Reshaping a minibinder for a NUDIX domain-containing protein

The target is a NUDIX domain-containing protein with this sequence: MKIRTAARVVLLNAAGEVFLLHARDLHDDSRRWWLTCGGGAEMGETPQQTAARELAEETGLVCEPAELLGPLATRRAVIEFTERTLHQDEVFFGLVSEDEFDLADAVWTEVEKRSIVGGRWWSQDELRRTTATVYPSRLTELMDLVRSGTAPAVPLVLD

The 92-residue minibinder starts as: SYLDSLSPRRRAEFRRGMRRIAAVIERNPSARRFAGRTFEIFERQLGASGSTPRQTARYLRNFRRLLQIMRKMVSDPEDRRIIDRQLEIASQ

Predicted structure:
Amino acid sequence: MKIRTAARVVLLNAAGEVFLLHARDLHDDSRRWWLTCGGGAEMGETPQQTAARELAEETGLVCEPAELLGPLATRRAVIEFTERTLHQDEVFFGLVSEDEFDLADAVWTEVEKRSIVGGRWWSQDELRRTTATVYPSRLTELMDLVRSGTAPAVPLVLD
Amino acid sequence: SYLDSLSPRRRAEFRRGMRRIAAVIERNPSARRFAGRTFEIFERQLGASGSTPRQTARYLRNFRRLLQIMRKMVSDPEDRRIIDRQLEIASQ
Repeated sequence: MKIRTAARVVLLNAAGEVFLLHARDLHDDSRRWWLTCGGGAEMGETPQQTAARELAEETGLVCEPAELLGPLATRRAVIEFTERTLHQDEVFFGLVSEDEFDLADAVWTEVEKRSIVGGRWWSQDELRRTTATVYPSRLTELMDLVRSGTAPAVPLVLD
Repeated sequence: SYLDSLSPRRRAEFRRGMRRIAAVIERNPSARRFAGRTFEIFERQLGASGSTPRQTARYLRNFRRLLQIMRKMVSDPEDRRIIDRQLEIASQ
């Protein structure tokens, strides 16, 4: 069993909302979920480097890896696609940015164009009320950490 | 696009600089890991037709930031001069 390593960014705007991508299963449009920016590590990257690179690719926001708050949390993700199961170790970081961006400006691979259907900012109140599938669990706790500027001494372990 | 806003001479200079930055990225592993795909994305944005002035300003700001951070990952003086020249051009 091959486990991928990934890094994610809990990206907040000045209003304290988190940016989430909206993804779908390529073979079942009824299966949709929301997730933080991020993606898989490339050879030789630290988790901070992975997070910063993915953030730039997905939003155009460029930061030094050292500017990311964290690690905030870790998660062992099991992502079940119709055709395969992906096992992924994720490390979460935080960033507050006042800079605007637009997903229309992002350049996606052909697969990403088909699987990423959008993105938007979510408030904590929306997250508490939603019935949508949102990753990671306990996202509002991570948002609180990012707003406070405080990484925990020991990263949270998420489901 | 940003490129369309430049004189033909400035546009040619900018494109030459982009080819030089691509080479800097290829020969510097840390820069390649950090900026490789992002540089290609930003290059396309700067040349894309139909960009509004607001979008163009955002793209140029993001591009300059990428170069500034990438510069810290490159030790060779000539490679740094190539980055510095492109930053100068992009700041006009």

Every structure and binding effect described here comes from computation rather than measurement.

What happens if the binder has valine in place of Phe34 and phenylalanine in place of Tyr59? Phe34, on its second helix, grazes target Arg53, Val62 and Cys63, while Tyr59, on its third, hydrogen-bonds to target Asp105. Predicted affinity decreases sharply, so the starting design remains the parent sequence, the best so far and the basis for the next step. Val34 grazes only target Arg53, and Phe59 has no lasting contact. Losing the tyrosine hydroxyl may matter, though either substitution could be responsible.

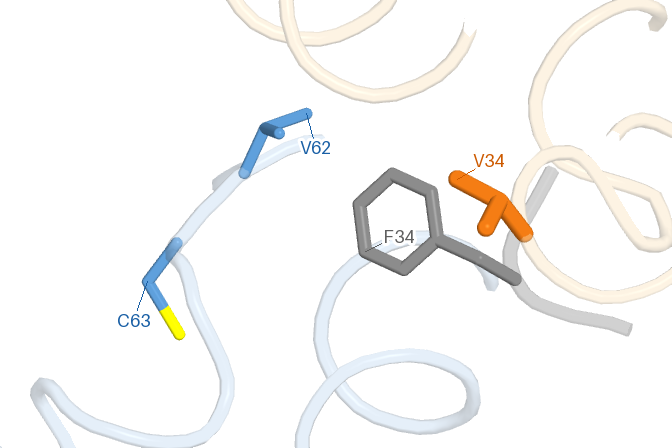
Valine in place of Phe34, with the old side chain gray, the new one orange, and target Val62 and Cys63 blue. These views use one predicted model apiece and draw its polar contacts as dashes; only those that persist from model to model count as bonds in the text.

How does the binder fare with proline in place of Arg33 and arginine in place of Asn62? Arg33, on the second helix, rests on target Gly44, and Asn62, on the third, hydrogen-bonds to the backbone of target Gly60. This pair comes out behind in the prediction. Pro33 meets target Glu45, while Arg62 keeps the old bond, adds one to the backbone of target Glu100 and forms a salt bridge with target Asp105. These gains do not explain the decline, but proline may strain the helix.

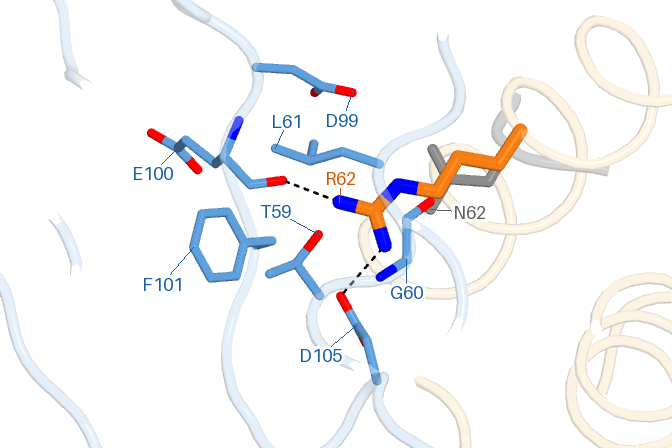
Arginine in place of Asn62, with target Gly60, Glu100 and Asp105.

What about lysine in place of Arg33 and glutamine in place of Arg61? These binder arginines lie against target Gly44 and Asp99, respectively. The step is predicted to diminish binding. Lys33 hydrogen-bonds to the backbone of Gly44, but Gln61 hardly reaches Asp99. A shorter reach or a lost positive charge could be the cause, and the two cannot be separated here.

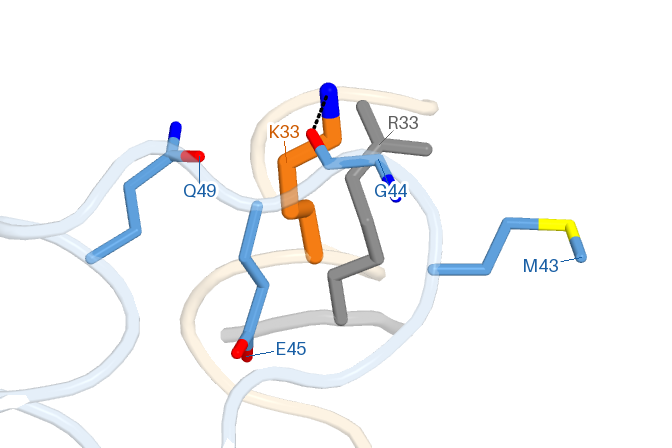
Lysine in place of Arg33, with target Met43, Gly44 and Glu45.

What follows from histidine in place of Phe42 and arginine in place of Gln55? Phe42, on the binder's second helix, covers target Gly60 and Val62, while Gln55, on the third, brushes target Asp105. By the model, the variant is far less likely to bind. His42 only skims Val62, and Arg55 scarcely meets target Asp102. A smaller, more polar ring probably suits this nonpolar patch poorly, although Arg55 may contribute.

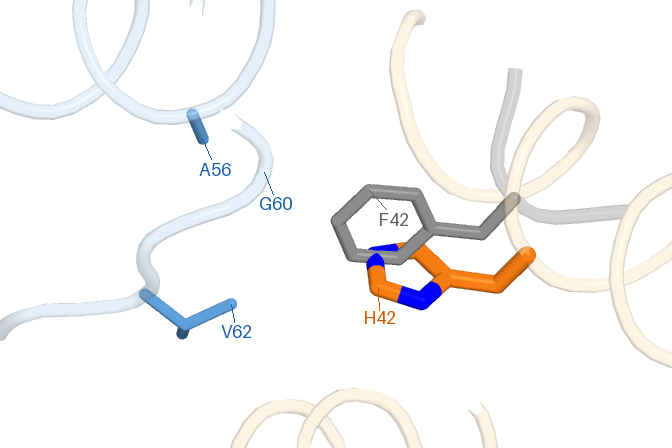
Histidine in place of Phe42, with target Ala56, Gly60 and Val62.

Does the binder gain or lose with arginine in place of Ile41 and valine in place of Leu60? Ile41, on the second helix, sits against target Glu57 and Val107, while Leu60, on the third, makes no consistent contact. Predicted affinity increases, and both substitutions enter the parent sequence. Arg41 hydrogen-bonds to the target backbone at Glu57 and Asp105 and lies along Gly60 and Val107. Binder Phe34 also settles onto target Ala52 and Arg53. Arginine plausibly helps by combining a long stem for packing with a tip that bonds to carbonyl oxygens, though Val60, still without a partner on the target, could act through the fold.

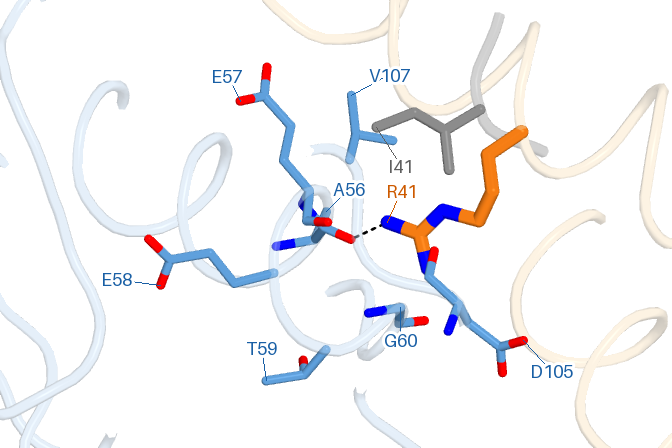
Arginine in place of Ile41, with target Glu57, Gly60, Asp105 and Val107.

How does this parent sequence respond to tyrosine in place of Phe42 and histidine in place of Lys72? Phe42 rests on target Val62, and Lys72, on the third helix, forms a salt bridge with target Glu64. The variant falls far behind in the prediction. Tyr42 retains the packing and bonds to the backbone of target Gly60, while His72 holds Glu64 through a hydrogen bond alone. The lost charge pair, or the cost of burying a hydroxyl, may outweigh the new bonds.

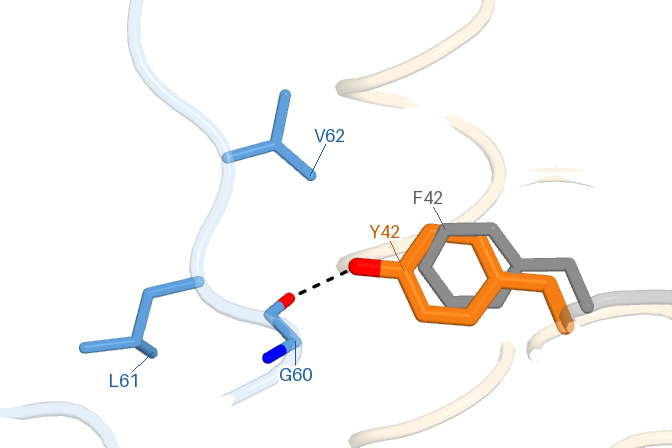
Tyrosine in place of Phe42, with target Gly60, Leu61 and Val62.

What if the binder carries glutamate in place of Arg33 and glycine in place of Arg65? Arg33 now leans on target Glu45, and Arg65, on the third helix, on target Val62. Predicted affinity decreases steeply. Glu33 sits close to the negative charges of target Glu42 and Glu45, Gly65 offers Val62 almost nothing, and binder Leu66 loses its contact there too. Repulsion, lost packing and glycine's tendency to loosen helices are all plausible causes.

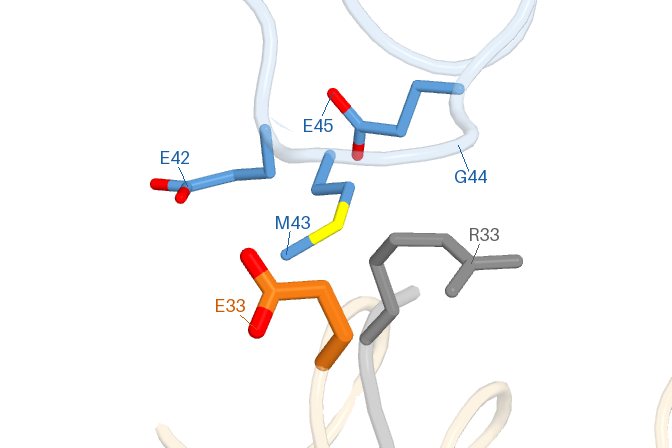
Glutamate in place of Arg33, with target Glu42 and Glu45.

And with alanine in place of both Arg33 and Ser51? Binder Arg33 touches target Glu45, whereas Ser51, in a binder loop, has no regular partner. This step is predicted to diminish binding greatly. Ala33 makes only glancing contact with target Glu45 and Arg53, and Ala51 remains unengaged. The acidic target loop seems to favor a long, positive side chain, although an effect of Ala51 cannot be excluded.

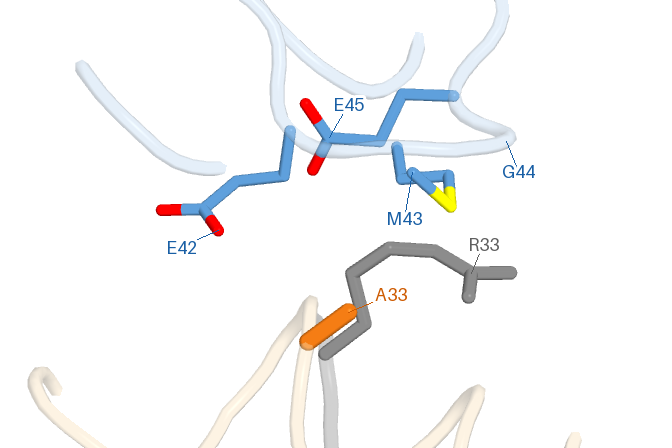
Alanine in place of Arg33, with target Glu42 through Glu45.

What does isoleucine in place of Asn62 do by itself? In the current parent sequence, this asparagine hydrogen-bonds to the backbone of target Val62. The design becomes much less likely to bind, by the model. No reliable bound arrangement emerges, so new contacts cannot be assigned. Isoleucine's branched, nonpolar side chain cannot make that bond, which suggests a need for a compact polar residue here.

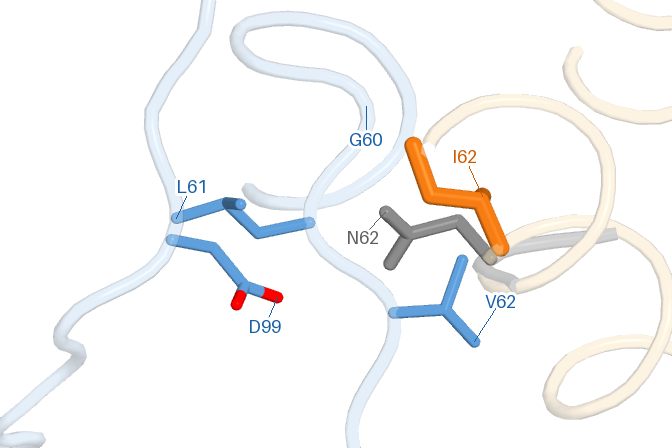
Isoleucine in place of Asn62, overlaid on the parent sequence's pose, with target Gly60, Leu61, Val62 and Asp99.

What comes of glutamate in place of both Arg37 and Arg65? Arg37, on the binder's second helix, forms salt bridges with target Glu42 and Glu57, though it also lies near the positive target Arg53. Binder Arg65 rests on target Val62. The pair comes out far behind in the prediction, and the binder cannot be placed with confidence. Reversing two charges probably turns attraction to this largely acidic surface into repulsion.

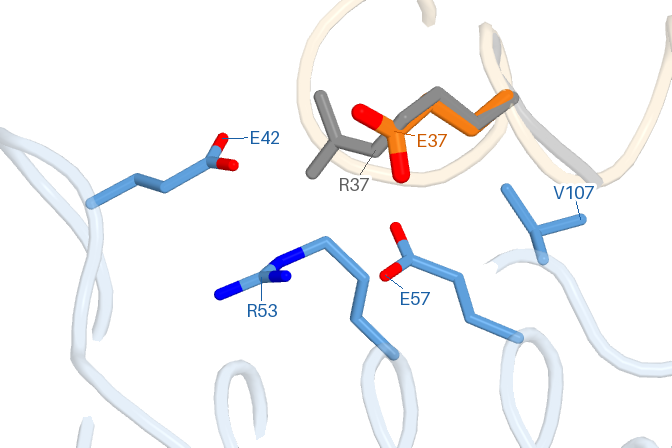
Glutamate in place of Arg37, overlaid on the parent sequence's pose, with target Glu42, Arg53 and Glu57.

Which way does the binder go with lysine in place of Arg65 and valine in place of Ile69? From the third helix, Arg65 touches target Val62, and Ile69 touches target Cys63 and Glu64. Together the substitutions are predicted to boost binding, and both join the parent sequence. Lys65 stays on Val62 and forms a salt bridge with target Glu67, while Val69 fits against Val62 and Glu64. The smaller side chains may fit this stretch better while preserving the charge, but neither can be credited alone.

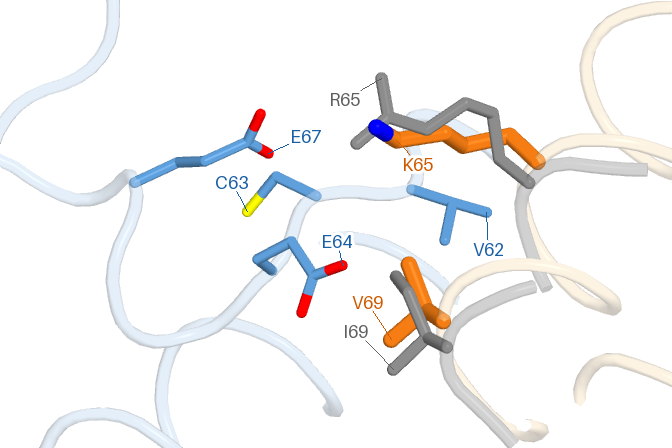
Lysine in place of Arg65 and valine in place of Ile69, with target Val62, Glu64 and Glu67.

How about isoleucine in place of Phe34 and lysine in place of Arg61? Binder Phe34 lies on target Ala52 and Arg53, and binder Arg61 forms a salt bridge with target Asp99. There is a large decrease in predicted affinity. Lys61 preserves the bridge, but Ile34 shifts to target Pro65, and binder Arg33 and Arg37 lose interactions with target Glu42. Since both steps that remove Phe34 fare badly, its ring may help seat the second helix.

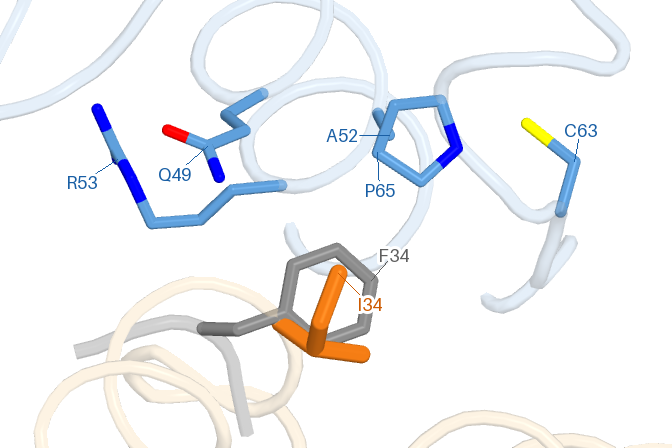
Isoleucine in place of Phe34, with target Ala52, Arg53 and Pro65.

What is the effect of valine in place of Phe42 and phenylalanine in place of Leu66? Both binder residues press on target Val62, from different helices, and Phe42 also covers target Gly60. By the model, binding becomes far less likely. Val42 makes no lasting contact, and Phe66 only brushes Val62. Apparently, adding a ring on one helix does not make up for removing one from the other.

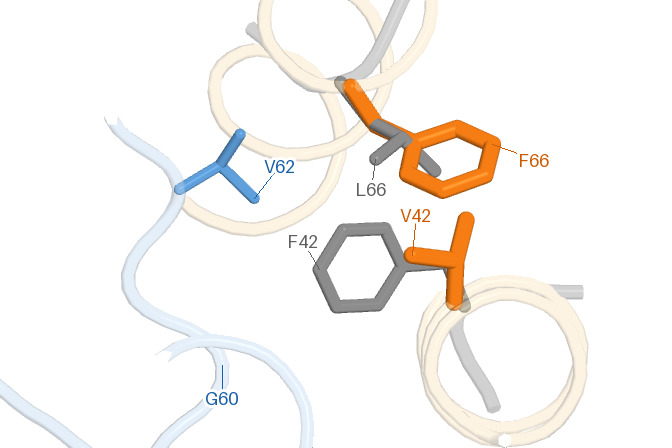
Valine in place of Phe42 and phenylalanine in place of Leu66, with target Gly60 and Val62.

What happens with histidine in place of Phe42 and phenylalanine in place of Arg58? Binder Phe42 covers target Gly60 and Val62, while Arg58, on the third helix, hydrogen-bonds to the backbone of target Glu100. Predicted affinity is about unchanged, and the parent sequence stays. His42 again only skims Val62, while Phe58 lies against target Leu61 and Asp99. Both substitutions could be neutral, or their effects could cancel.

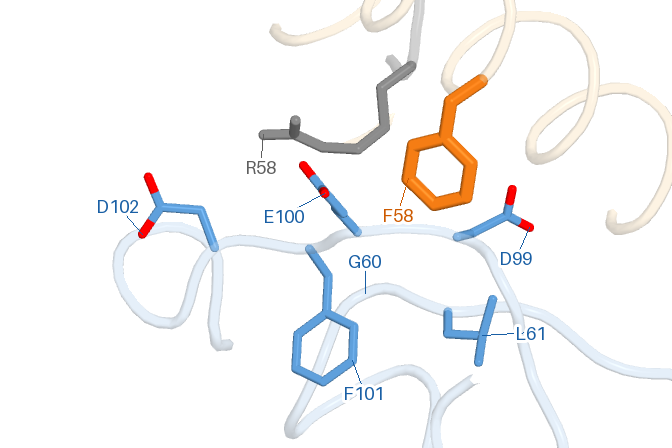
Phenylalanine in place of Arg58, with target Leu61, Asp99 and Glu100.

What, then, does phenylalanine in place of Arg58 do alone, given that this binder arginine both touches and bonds to target Glu100? It comes out ahead in the prediction and joins the parent sequence. Phe58 nestles among target Gly60, Leu61, Asp99 and Phe101, and binder Asn62 gains packing and a bond to the backbone of target Val62. The ring likely suits this partly hydrophobic patch better than a charge does. The comparison also implies that His42 offset this benefit in the previous step.

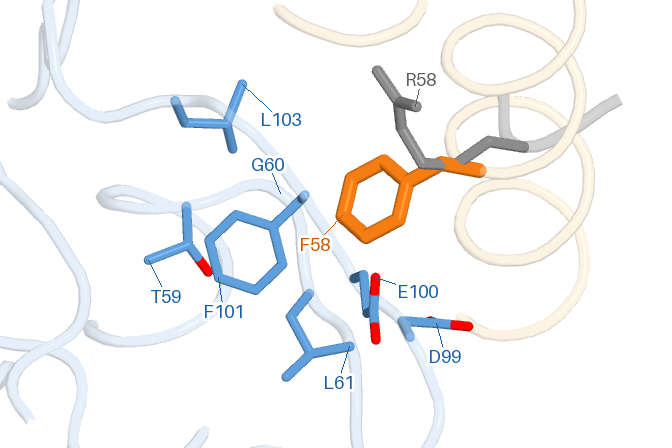
Phenylalanine in place of Arg58, with target Gly60, Leu61, Asp99 and Phe101.

How does histidine in place of Arg61 affect the binder, where this third-helix arginine forms a salt bridge with target Asp99? The variant comes out roughly level in the prediction and is not kept. His61 has no persistent contact, so the bridge seems to contribute little, perhaps because water competes for the charges.

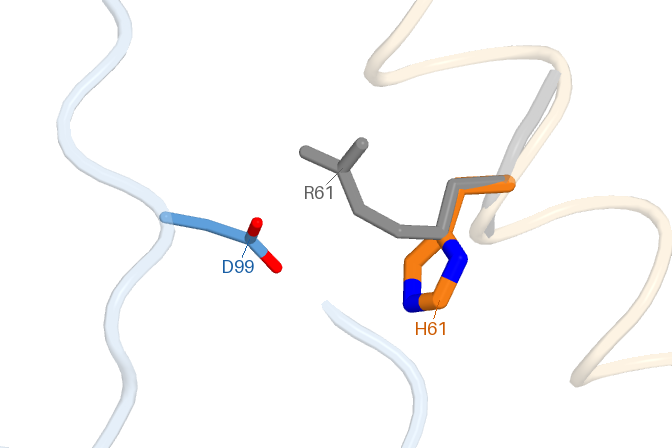
Histidine in place of Arg61, with target Asp99.

The best design carries Arg41, Phe58, Val60, Lys65 and Val69. It comes out far ahead of the start in the prediction, with a confidently modelled interface. Its sequence is: SYLDSLSPRRRAEFRRGMRRIAAVIERNPSARRFAGRTFERFERQLGASGSTPRQTAFYVRNFRKLLQVMRKMVSDPEDRRIIDRQLEIASQ

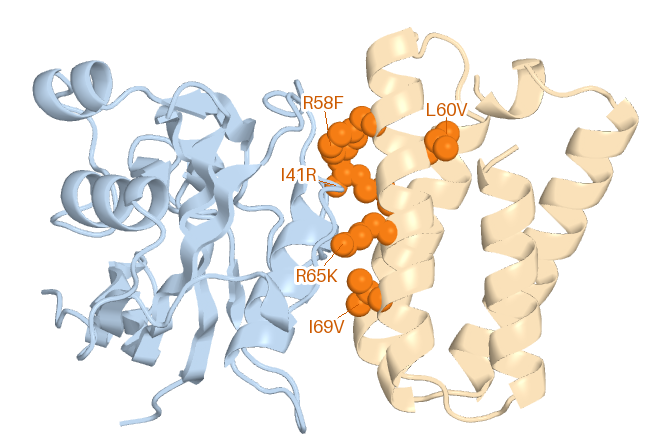
The whole final complex, with the target pale blue, the binder pale orange and side chains that differ from the start as orange spheres.

The predictions favor a binder that lays two helices over the target's Gly60, Leu61 and Val62, with nonpolar side chains at the center. Phenylalanine is preferred at binder positions 42 and 58, and Phe58 is the only gain shown by a single substitution. Binder Leu66 adds packing on target Val62, and Phe34 appears to brace against target Ala52 and Arg53. Hydrogen bonds to the target backbone also seem important, from a compact asparagine at binder position 62 and probably a long arginine at 41.

Around that center, the predictions favor positive side chains facing the target's acids: binder Arg33 near target Glu42 and Glu45, and likewise Arg37 near Glu42 and Glu57, Lys65 near Glu67, and Lys72 near Glu64. That evidence comes from paired substitutions, and not every salt bridge counts, since binder position 61 tolerates histidine. The predictions argue against acidic or very small residues at the other charged positions just named, isoleucine at 62, and smaller side chains in place of the rings at 34 and 42.